Mutating an antibody Fv against a Clostridium NusG-like protein

The target is a NusG-like N-terminal domain-containing protein from Clostridium, or possibly one domain of it.

Target sequence: MYRDFAEQGICENGRTERKRPGMWYVVQTTVGSEKQIAEKLNRVYSEHADPPCFVLLKERTWRREGIYQIGVEPMFPGYIFVDTEDPQRLEENVHRLAGKAQLLMGGQALAIESSEEILFKELLRGDSQHTVRRFLVQANEAGEIVSAEGILGELLGQIVRKRFRKRVVTLEIPFLGKTHQVELSIRVKDDREKTMKEETI

Starting Fv, numbered sequentially along each chain: VH: EVQLVQSGAEVKKPGASVKVSCEASGYTFDEFSINWVRQATGQGPEWMGWMLAALGLAGYAQKFQGRVTLTGDTSISTAYMELSSLRSEDTAVYYCARRPRYYRDDTYNGFDLWGRGTLVTVSS VL: DIVMTQSPSILSASVGDRVTITCRASQTIDNNLAWYQQKPAEAPKLLIYKASTLQSGVPSRFSGSGSGTEFTLTISSLQPDDFGIYYCQQHINNKTNFGQGTKVEIK

Predicted structure:
Amino acid sequence: MYRDFAEQGICENGRTERKRPGMWYVVQTTVGSEKQIAEKLNRVYSEHADPPCFVLLKERTWRREGIYQIGVEPMFPGYIFVDTEDPQRLEENVHRLAGKAQLLMGGQALAIESSEEILFKELLRGDSQHTVRRFLVQANEAGEIVSAEGILGELLGQIVRKRFRKRVVTLEIPFLGKTHQVELSIRVKDDREKTMKEETI
Amino acid sequence: EVQLVQSGAEVKKPGASVKVSCEASGYTFDEFSINWVRQATGQGPEWMGWMLAALGLAGYAQKFQGRVTLTGDTSISTAYMELSSLRSEDTAVYYCARRPRYYRDDTYNGFDLWGRGTLVTVSS
Amino acid sequence: DIVMTQSPSILSASVGDRVTITCRASQTIDNNLAWYQQKPAEAPKLLIYKASTLQSGVPSRFSGSGSGTEFTLTISSLQPDDFGIYYCQQHINNKTNFGQGTKVEIK
């Protein structure tokens, strides 16, 4: 239980019974199967208006003929996130998938750290597709990034690698107690860009 | 009610340190950073730094780098400002103020809630 | 460093007057500007953010305008409760500073 109860949007209804906030749990699957397995898990949650299982995604940038191509890929390949108040139900539903998905703690649901969840939400900025989008940046004449959208502006001193011409910065991001080097996409005002429309990502 | 409650006034001698607390209530502490602003009598506000307790992040105005430490404890929704090596010029009212975080409202650029201030007096 | 310069430093006005306060930034800050009102012995109170957006609960006689380097706060018809000191503030990348203030006092 890593969340502040005040984050719950439904507590203002004046109900006497306190509901626990949802937490983000992780389920592991084969790299490349994340979307398919998340969809299978969500079918057993069909009574939910919002599907609780998702893949945490990020935009990826590459150049082609002077135009930045924008695609989407998992931030943590092989992982599915589950936003739920009921980890026991999640455990039961994963077991029903007959080994196509795994729980990391010997059959028990593992929540990510509260600080990890908050950081990922800051990176997402409320994106409805759970995708970390490009961050708009400004650079000075020395080529240093002097401002950036969102939390990236606060993390500028923590960038471990900058490939500005490629519109990529690398941050060390904690996940499951380990540090990961994660490439995030940036943009500059008036960049020529082409966004790849992907339903299957 | 939504508020920031600061610790009481302090009288210090030069060379000492002071630690001011700021307890949030009525809102989700992790959804906001806490900024610290001081104001000497007859002067404008002077920003000291910011802190996001949920992530253990802090940043400081260059004038205060090395003398100020900003921390927080999310379990009790409380932020702290510690200022060391006090001088008479540090006599001021010290405010905490919140700013929303990006997953709540990334277009908001003001401090919408302030504590009532803590007077710190530095005198021999 | 971005320098925020307010004018005038002191403004004498009567109830009912239209009051205009200006704030100039030493370099562009787009619309990353807020306005505050401060009464004696009180904390600043947010009036305007994003240069022109009125904070909830603030009377509509307050308005803000400008972008880039020059900004104005306007009080369309000054009320007794509006006397005090007004500050502008820029805020980029969690770095911020305030103007030196404009005192609005009774004529």

All structures and changes in binding described here come from computation, not measurement.

The first variant, VH Y27F, leaves predicted affinity essentially unchanged. Neither tyrosine nor phenylalanine makes lasting contact with the target from this CDR-H1 position, so the hydroxyl appears dispensable. The starting Fv remains the working design.

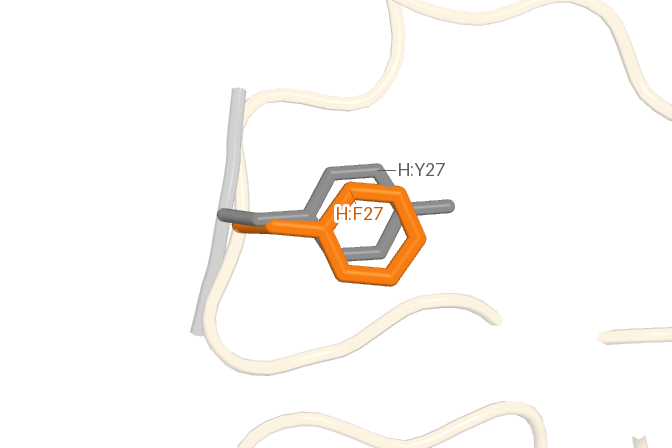
VH Y27F, with the old side chain gray and the new one orange; target residues, blue in the close-ups, are too distant to appear here. Dashes in these pictures mark polar contacts in a single prediction; the text counts only contacts that most of the models share.

Combining VH W50I and VH L55R in CDR-H2 sharply decreases predicted affinity. VH Trp50 normally lies against target Glu154, while VH Leu55 rests on a largely hydrophobic helical patch of target Ser115, Ile118 and Leu119. The variant cannot be placed reliably. Losing the broad indole or pushing a charge into that patch could each be responsible.

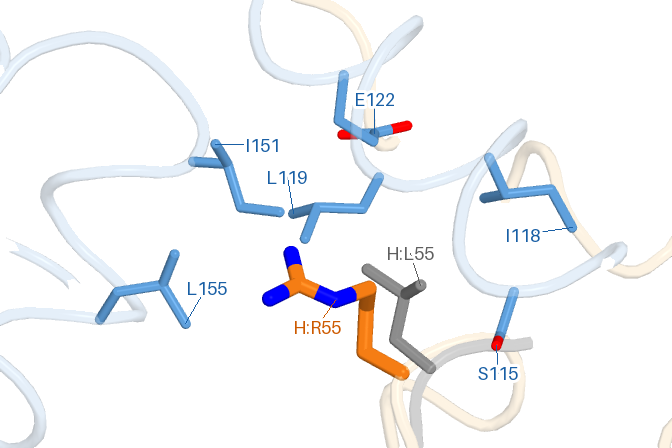
VH L55R overlaid on the earlier pose, near target Ser115, Ile118 and Leu119.

On its own, VH L55G underperforms badly in silico. Glycine leaves nothing to cover target Ser115, Ile118 and Leu119, and no dependable binding mode emerges. The leucine looks like a hydrophobic anchor, although added loop flexibility may also contribute.

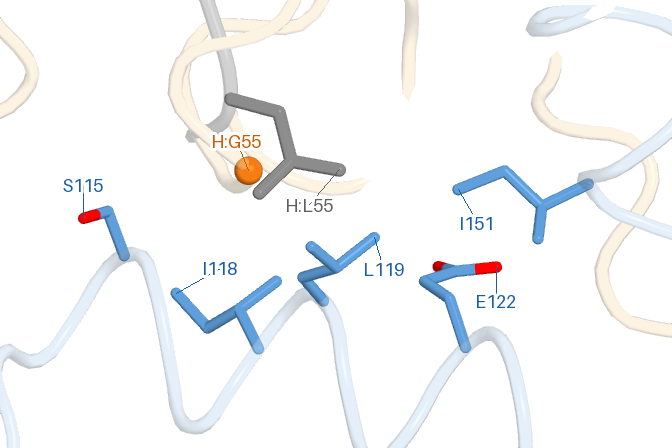
VH L55G beside target Ser115, Ile118 and Leu119.

With VH R101N and VH Y103D in CDR-H3, predicted affinity decreases steeply. VH Arg101 forms salt bridges with target Glu122 and Glu154, and VH Tyr103 leans on target Lys121 and Glu122. The pair removes a positive charge and adds a negative one beside an acidic surface. That plausibly explains why the complex becomes uncertain, but the two effects cannot be separated.

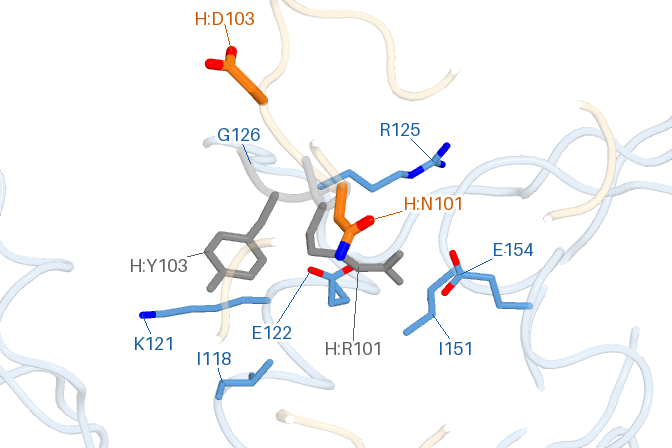
VH R101N and VH Y103D overlaid on the earlier pose, near target Lys121, Glu122 and Glu154.

The variant carrying VH Y103G and VL N94R underperforms in silico. VH Gly103 gives up the tyrosine's contacts with target Lys121 and Glu122. In CDR-L3, VL Asn94 sits against target Glu154, whereas the arginine pairs with target Glu122 in a different binding orientation. The new salt bridge evidently does not make up for what is lost.

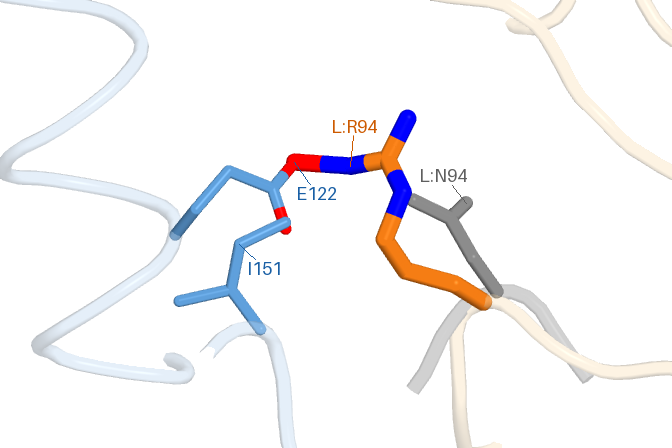
VL N94R near target Glu122 and Ile151, with the earlier binder overlaid on the new pose.

VL T96I, also in CDR-L3, produces a large decrease in predicted affinity. Neither residue has a persistent target contact, yet the Fv moves and VH Tyr102 loses its packing against target Glu122 and Glu154. The threonine may support the neighboring loops, but the contacts do not reveal how.

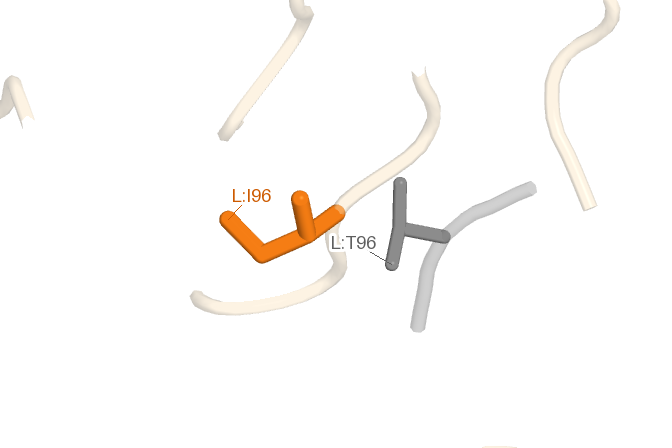
VL T96I, with no target residue near enough to draw.

Predicted affinity decreases markedly with VH A54G in CDR-H2. The alanine's methyl group meets target Ile118, while glycine only grazes target Ser115 and Ile118 in a displaced complex. Even this small hydrophobic contact seems to matter, perhaps together with the backbone restraint that alanine provides.

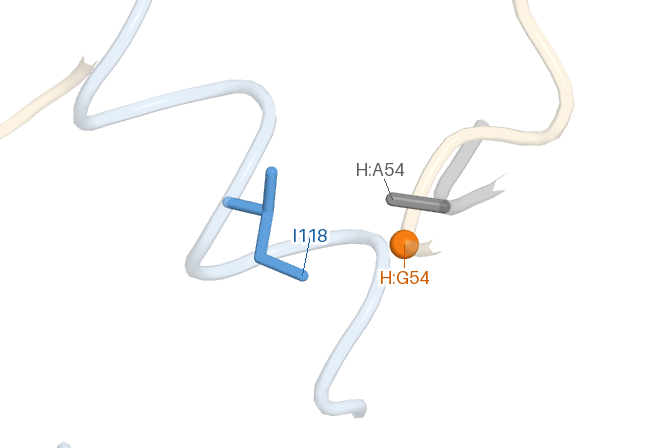
VH A54G next to target Ile118.

Together, VH L55V and VL N94R underperform by a wide margin in silico. Valine has less reach toward target Ser115, Ile118 and Leu119, and arginine replaces the small amide beside target Glu154. The model finds no convincing arrangement, and either mutation could be the cause.

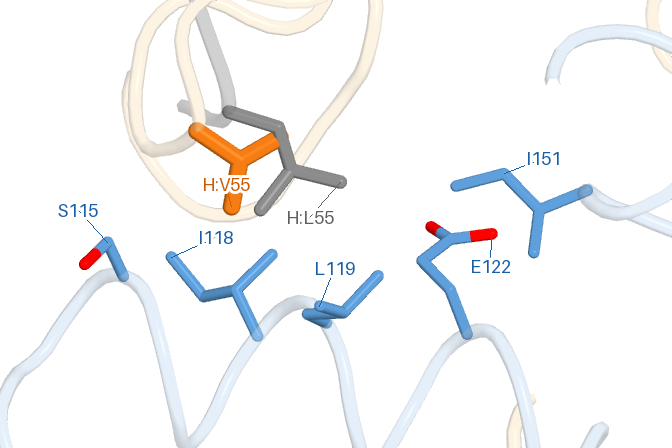
VH L55V facing target Ser115, Ile118 and Leu119.

For VH L55I alone, the decrease in predicted affinity is large. Isoleucine matches leucine in size and hydrophobicity but branches closer to the backbone, and the complex is no longer well defined. The patch at target Ser115, Ile118 and Leu119, or the loop presenting the residue, apparently needs leucine's particular shape.

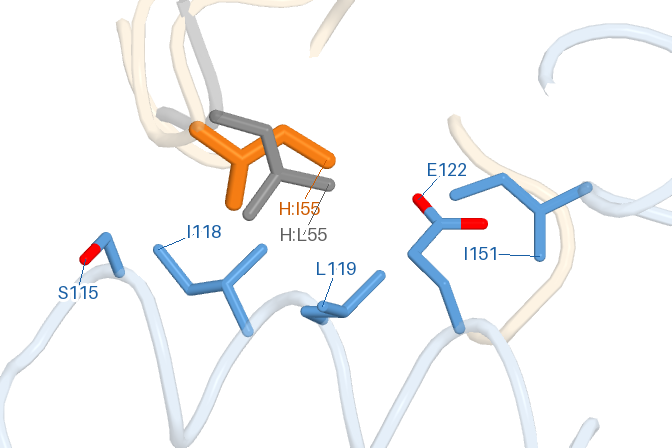
VH L55I with target Ser115, Ile118 and Leu119.

VH Y102L in CDR-H3 heavily underperforms the working design in silico. The tyrosine lies against target Glu122, Gly150, Ile151 and Glu154, hydrogen bonds to Glu154, and has a backbone hydrogen bond with Glu122. Leucine offers neither a flat ring nor a hydroxyl, which probably explains why no reliable placement is found.

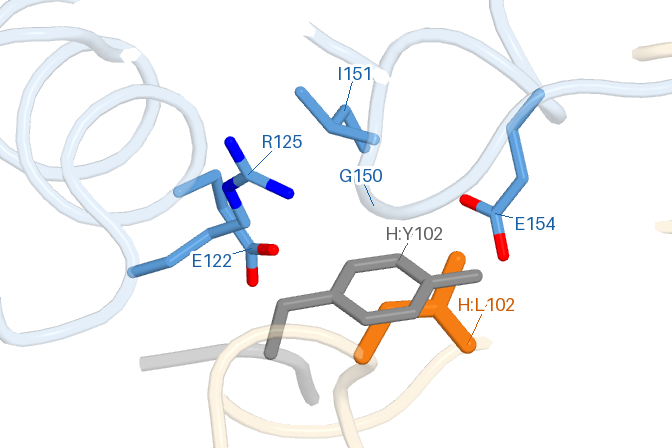
VH Y102L among target Glu122, Gly150, Ile151 and Glu154.

Introducing VH R101W and VH D106W into CDR-H3 greatly decreases predicted affinity. Tryptophan cannot reproduce the arginine's salt bridges to target Glu122 and Glu154, and VH Asp106 only brushes target Arg125 to begin with. The binding mode is unresolved. Lost charge pairing is a likely reason, though so is crowding by the bulky rings.

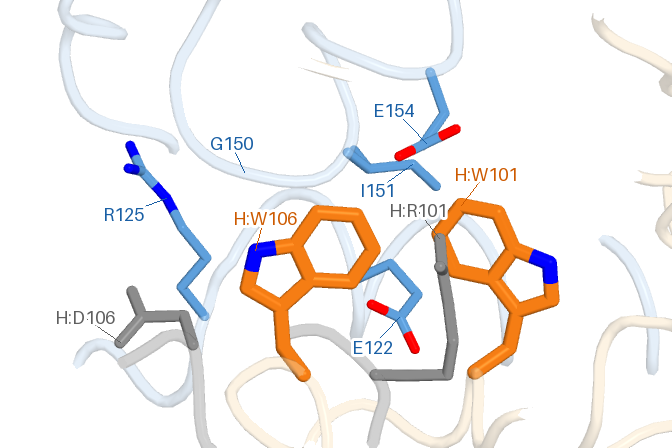
VH R101W and VH D106W near target Glu122, Arg125 and Glu154.

When VH Y103A is paired with VL T96W, the variant underperforms severely in silico. Alanine removes the ring lying on target Lys121 and Glu122, and tryptophan adds bulk at a position without regular target contact. No credible complex results. The earlier isoleucine makes VL position 96 a suspect, but this pair cannot settle the matter.

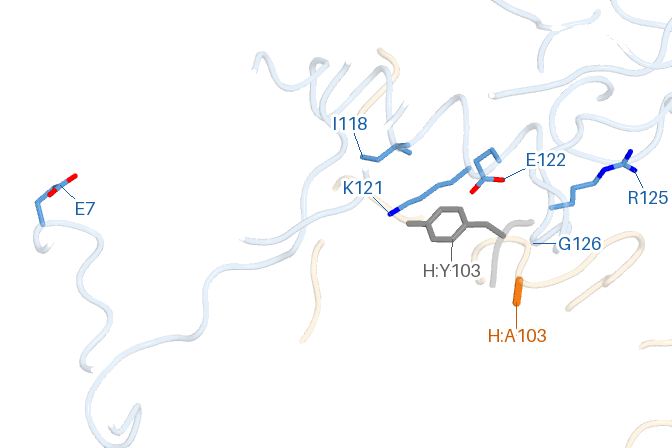
VH Y103A near target Lys121, Glu122 and Arg125.

The combination of VH T28N and VH Y103A outperforms the working design in silico. VH position 28 in CDR-H1 stays clear of the target, and VH Ala103 only skims target Ile118 and Lys121. The Fv resettles, bringing VH Leu52 onto target Glu122, VH Leu57 onto target Ile151 and VH Tyr102 onto target Lys121. In exchange, VH Asp30 leaves target Ile118, VH Tyr102 leaves target Gly150, and VH Arg101 loses its salt bridge to target Glu154. Both mutations enter the working design, and the result further implicates VL T96W in the preceding variant.

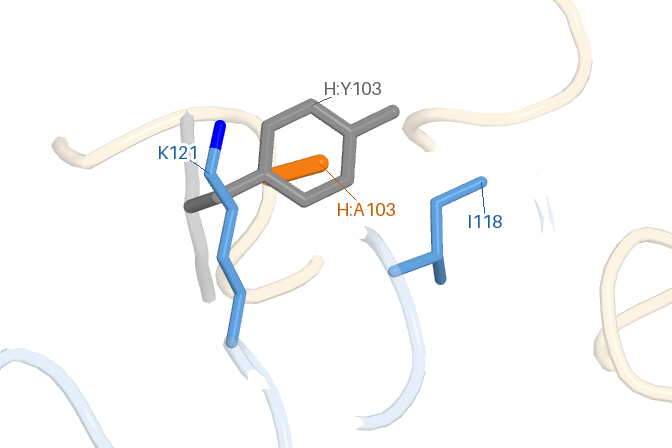
VH Y103A near target Ile118 and Lys121, with the earlier binder overlaid on the new pose.

Reverting with VH A103Y, while keeping VH Asn28, decreases predicted affinity. The ring returns to target Lys121 and Glu122, the VH Arg101 salt bridge to target Glu154 reforms, and VH Tyr102 moves from target Lys121 to Gly150 and Ile151. However, VH Leu52 and VH Leu57 lose their new contacts. This isolates a benefit from alanine, perhaps because a small side chain lets CDR-H2 seat better. VH Ala103 stays.

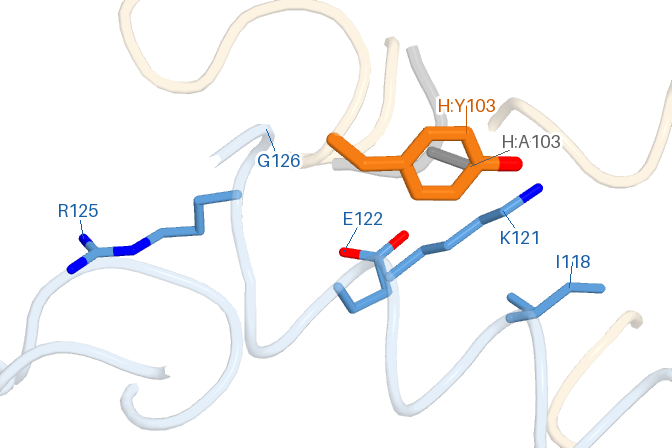
VH A103Y near target Lys121 and Glu122, with the earlier binder overlaid on the new pose.

With VH L52F in CDR-H2, predicted affinity increases. Leucine reaches only target Glu122, while the phenyl ring spans Ile118 and Glu122, a helical turn apart. As the complex adjusts, VH Arg101 regains target Glu154, and VH Tyr102 trades target Lys121 and Arg125 for Gly150 and Ile151. The broader side chain seems to cover the helix better while allowing these CDR-H3 contacts to return. VH Phe52 joins the working design.

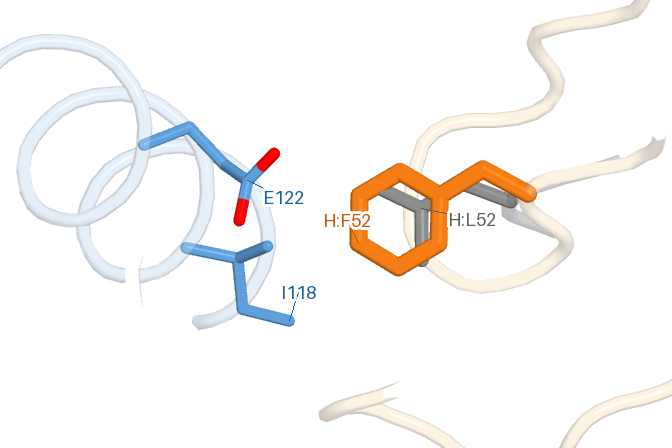
VH L52F beside target Ile118 and Glu122.

VL N94Y underperforms substantially in silico. The asparagine now hydrogen bonds to the backbone of target Gly153 and rests against Glu154; tyrosine keeps only the Glu154 contact. The Fv is displaced, separating VH Ala54 from target Ile118 and costing VH Arg101 its packing against target Glu122 and its salt bridge to Glu154. A compact polar group probably fits this helix surface better than a ring.

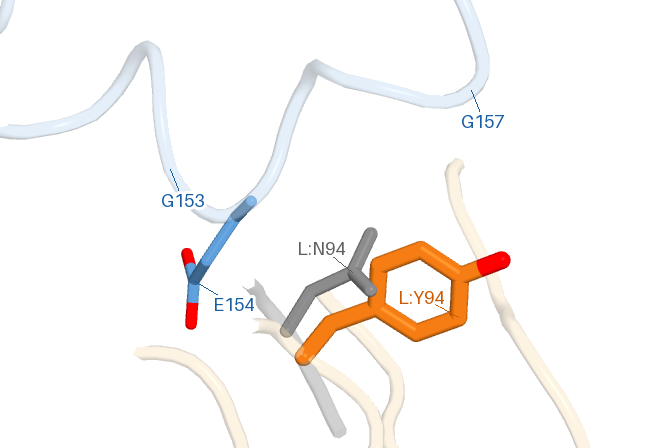
VL N94Y near target Gly153 and Glu154, with the earlier binder overlaid on the new pose.

Changing the working design by VH L55M brings a large decrease in predicted affinity. Methionine still meets target Ile118 and Leu119 but exchanges Ser115 for Ile151. In the altered complex, VH Leu57 loses target Ile151, and VH Tyr102 loses both Gly150 and Ile151. The longer, more flexible side chain may intrude on the surface its neighbors use, so VH Leu55 is retained.

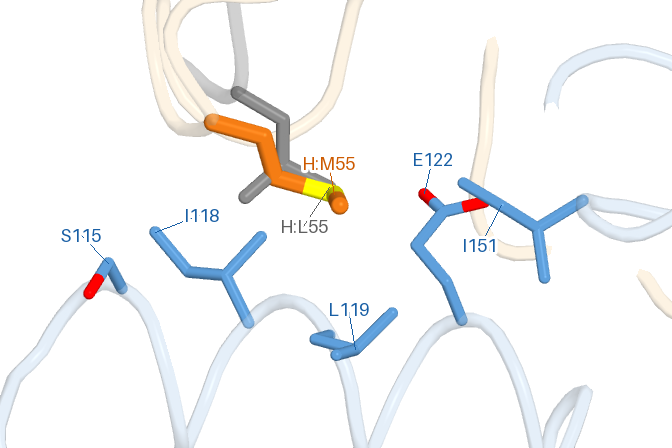
VH L55M among target Ser115, Ile118, Leu119 and Ile151.

The best design overall carries VH T28N, VH L52F and VH Y103A, with VL unchanged. It far outperforms the starting Fv in silico, and its interface is modelled with confidence.

Final sequence: VH: EVQLVQSGAEVKKPGASVKVSCEASGYNFDEFSINWVRQATGQGPEWMGWMFAALGLAGYAQKFQGRVTLTGDTSISTAYMELSSLRSEDTAVYYCARRPRYARDDTYNGFDLWGRGTLVTVSS VL: DIVMTQSPSILSASVGDRVTITCRASQTIDNNLAWYQQKPAEAPKLLIYKASTLQSGVPSRFSGSGSGTEFTLTISSLQPDDFGIYYCQQHINNKTNFGQGTKVEIK

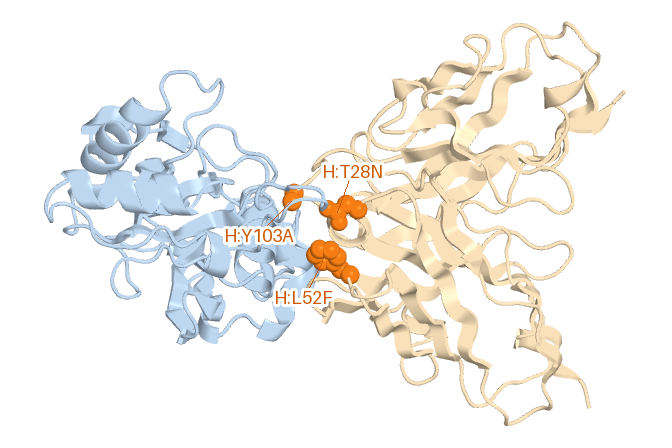
The final complex, with the target pale blue, the Fv pale orange and the mutated side chains as orange spheres.

The predictions favor a binder that spans the target helix bearing Ile118 and Glu122 and the helix bearing Ile151 and Glu154. CDR-H2 should supply closely fitted hydrophobic groups: VH Phe52 across target Ile118 and Glu122, VH Ala54 against Ile118, and specifically leucine at VH position 55 against Ser115, Ile118 and Leu119. VH Trp50 on target Glu154 and VH Leu57 on Ile151 and Leu155 extend this surface, although neither is tested alone.

In CDR-H3, the favored arrangement has VH Arg101 bridging target Glu122 and Glu154, though it is only ever replaced alongside another mutation, and VH Tyr102 providing a ring and a hydrogen bond to Glu154. VH position 103 prefers alanine to tyrosine; in the final model it nestles against target Lys121 and Glu122, with a backbone hydrogen bond to the latter. At the edges, VH Asp106 meets target Arg125, and the small amides of VL Asn93 and VL Asn94 hydrogen bond to target Ser147 and the Gly153 backbone, respectively. VH Asn28 has no demonstrated role.

The predictions argue against glycine at VH position 54, even conservative substitutes for VH Leu55, an aliphatic replacement for VH Tyr102, and bulky residues at VL position 94. They also favor leaving VL Thr96 alone, despite its lack of direct contact with the target.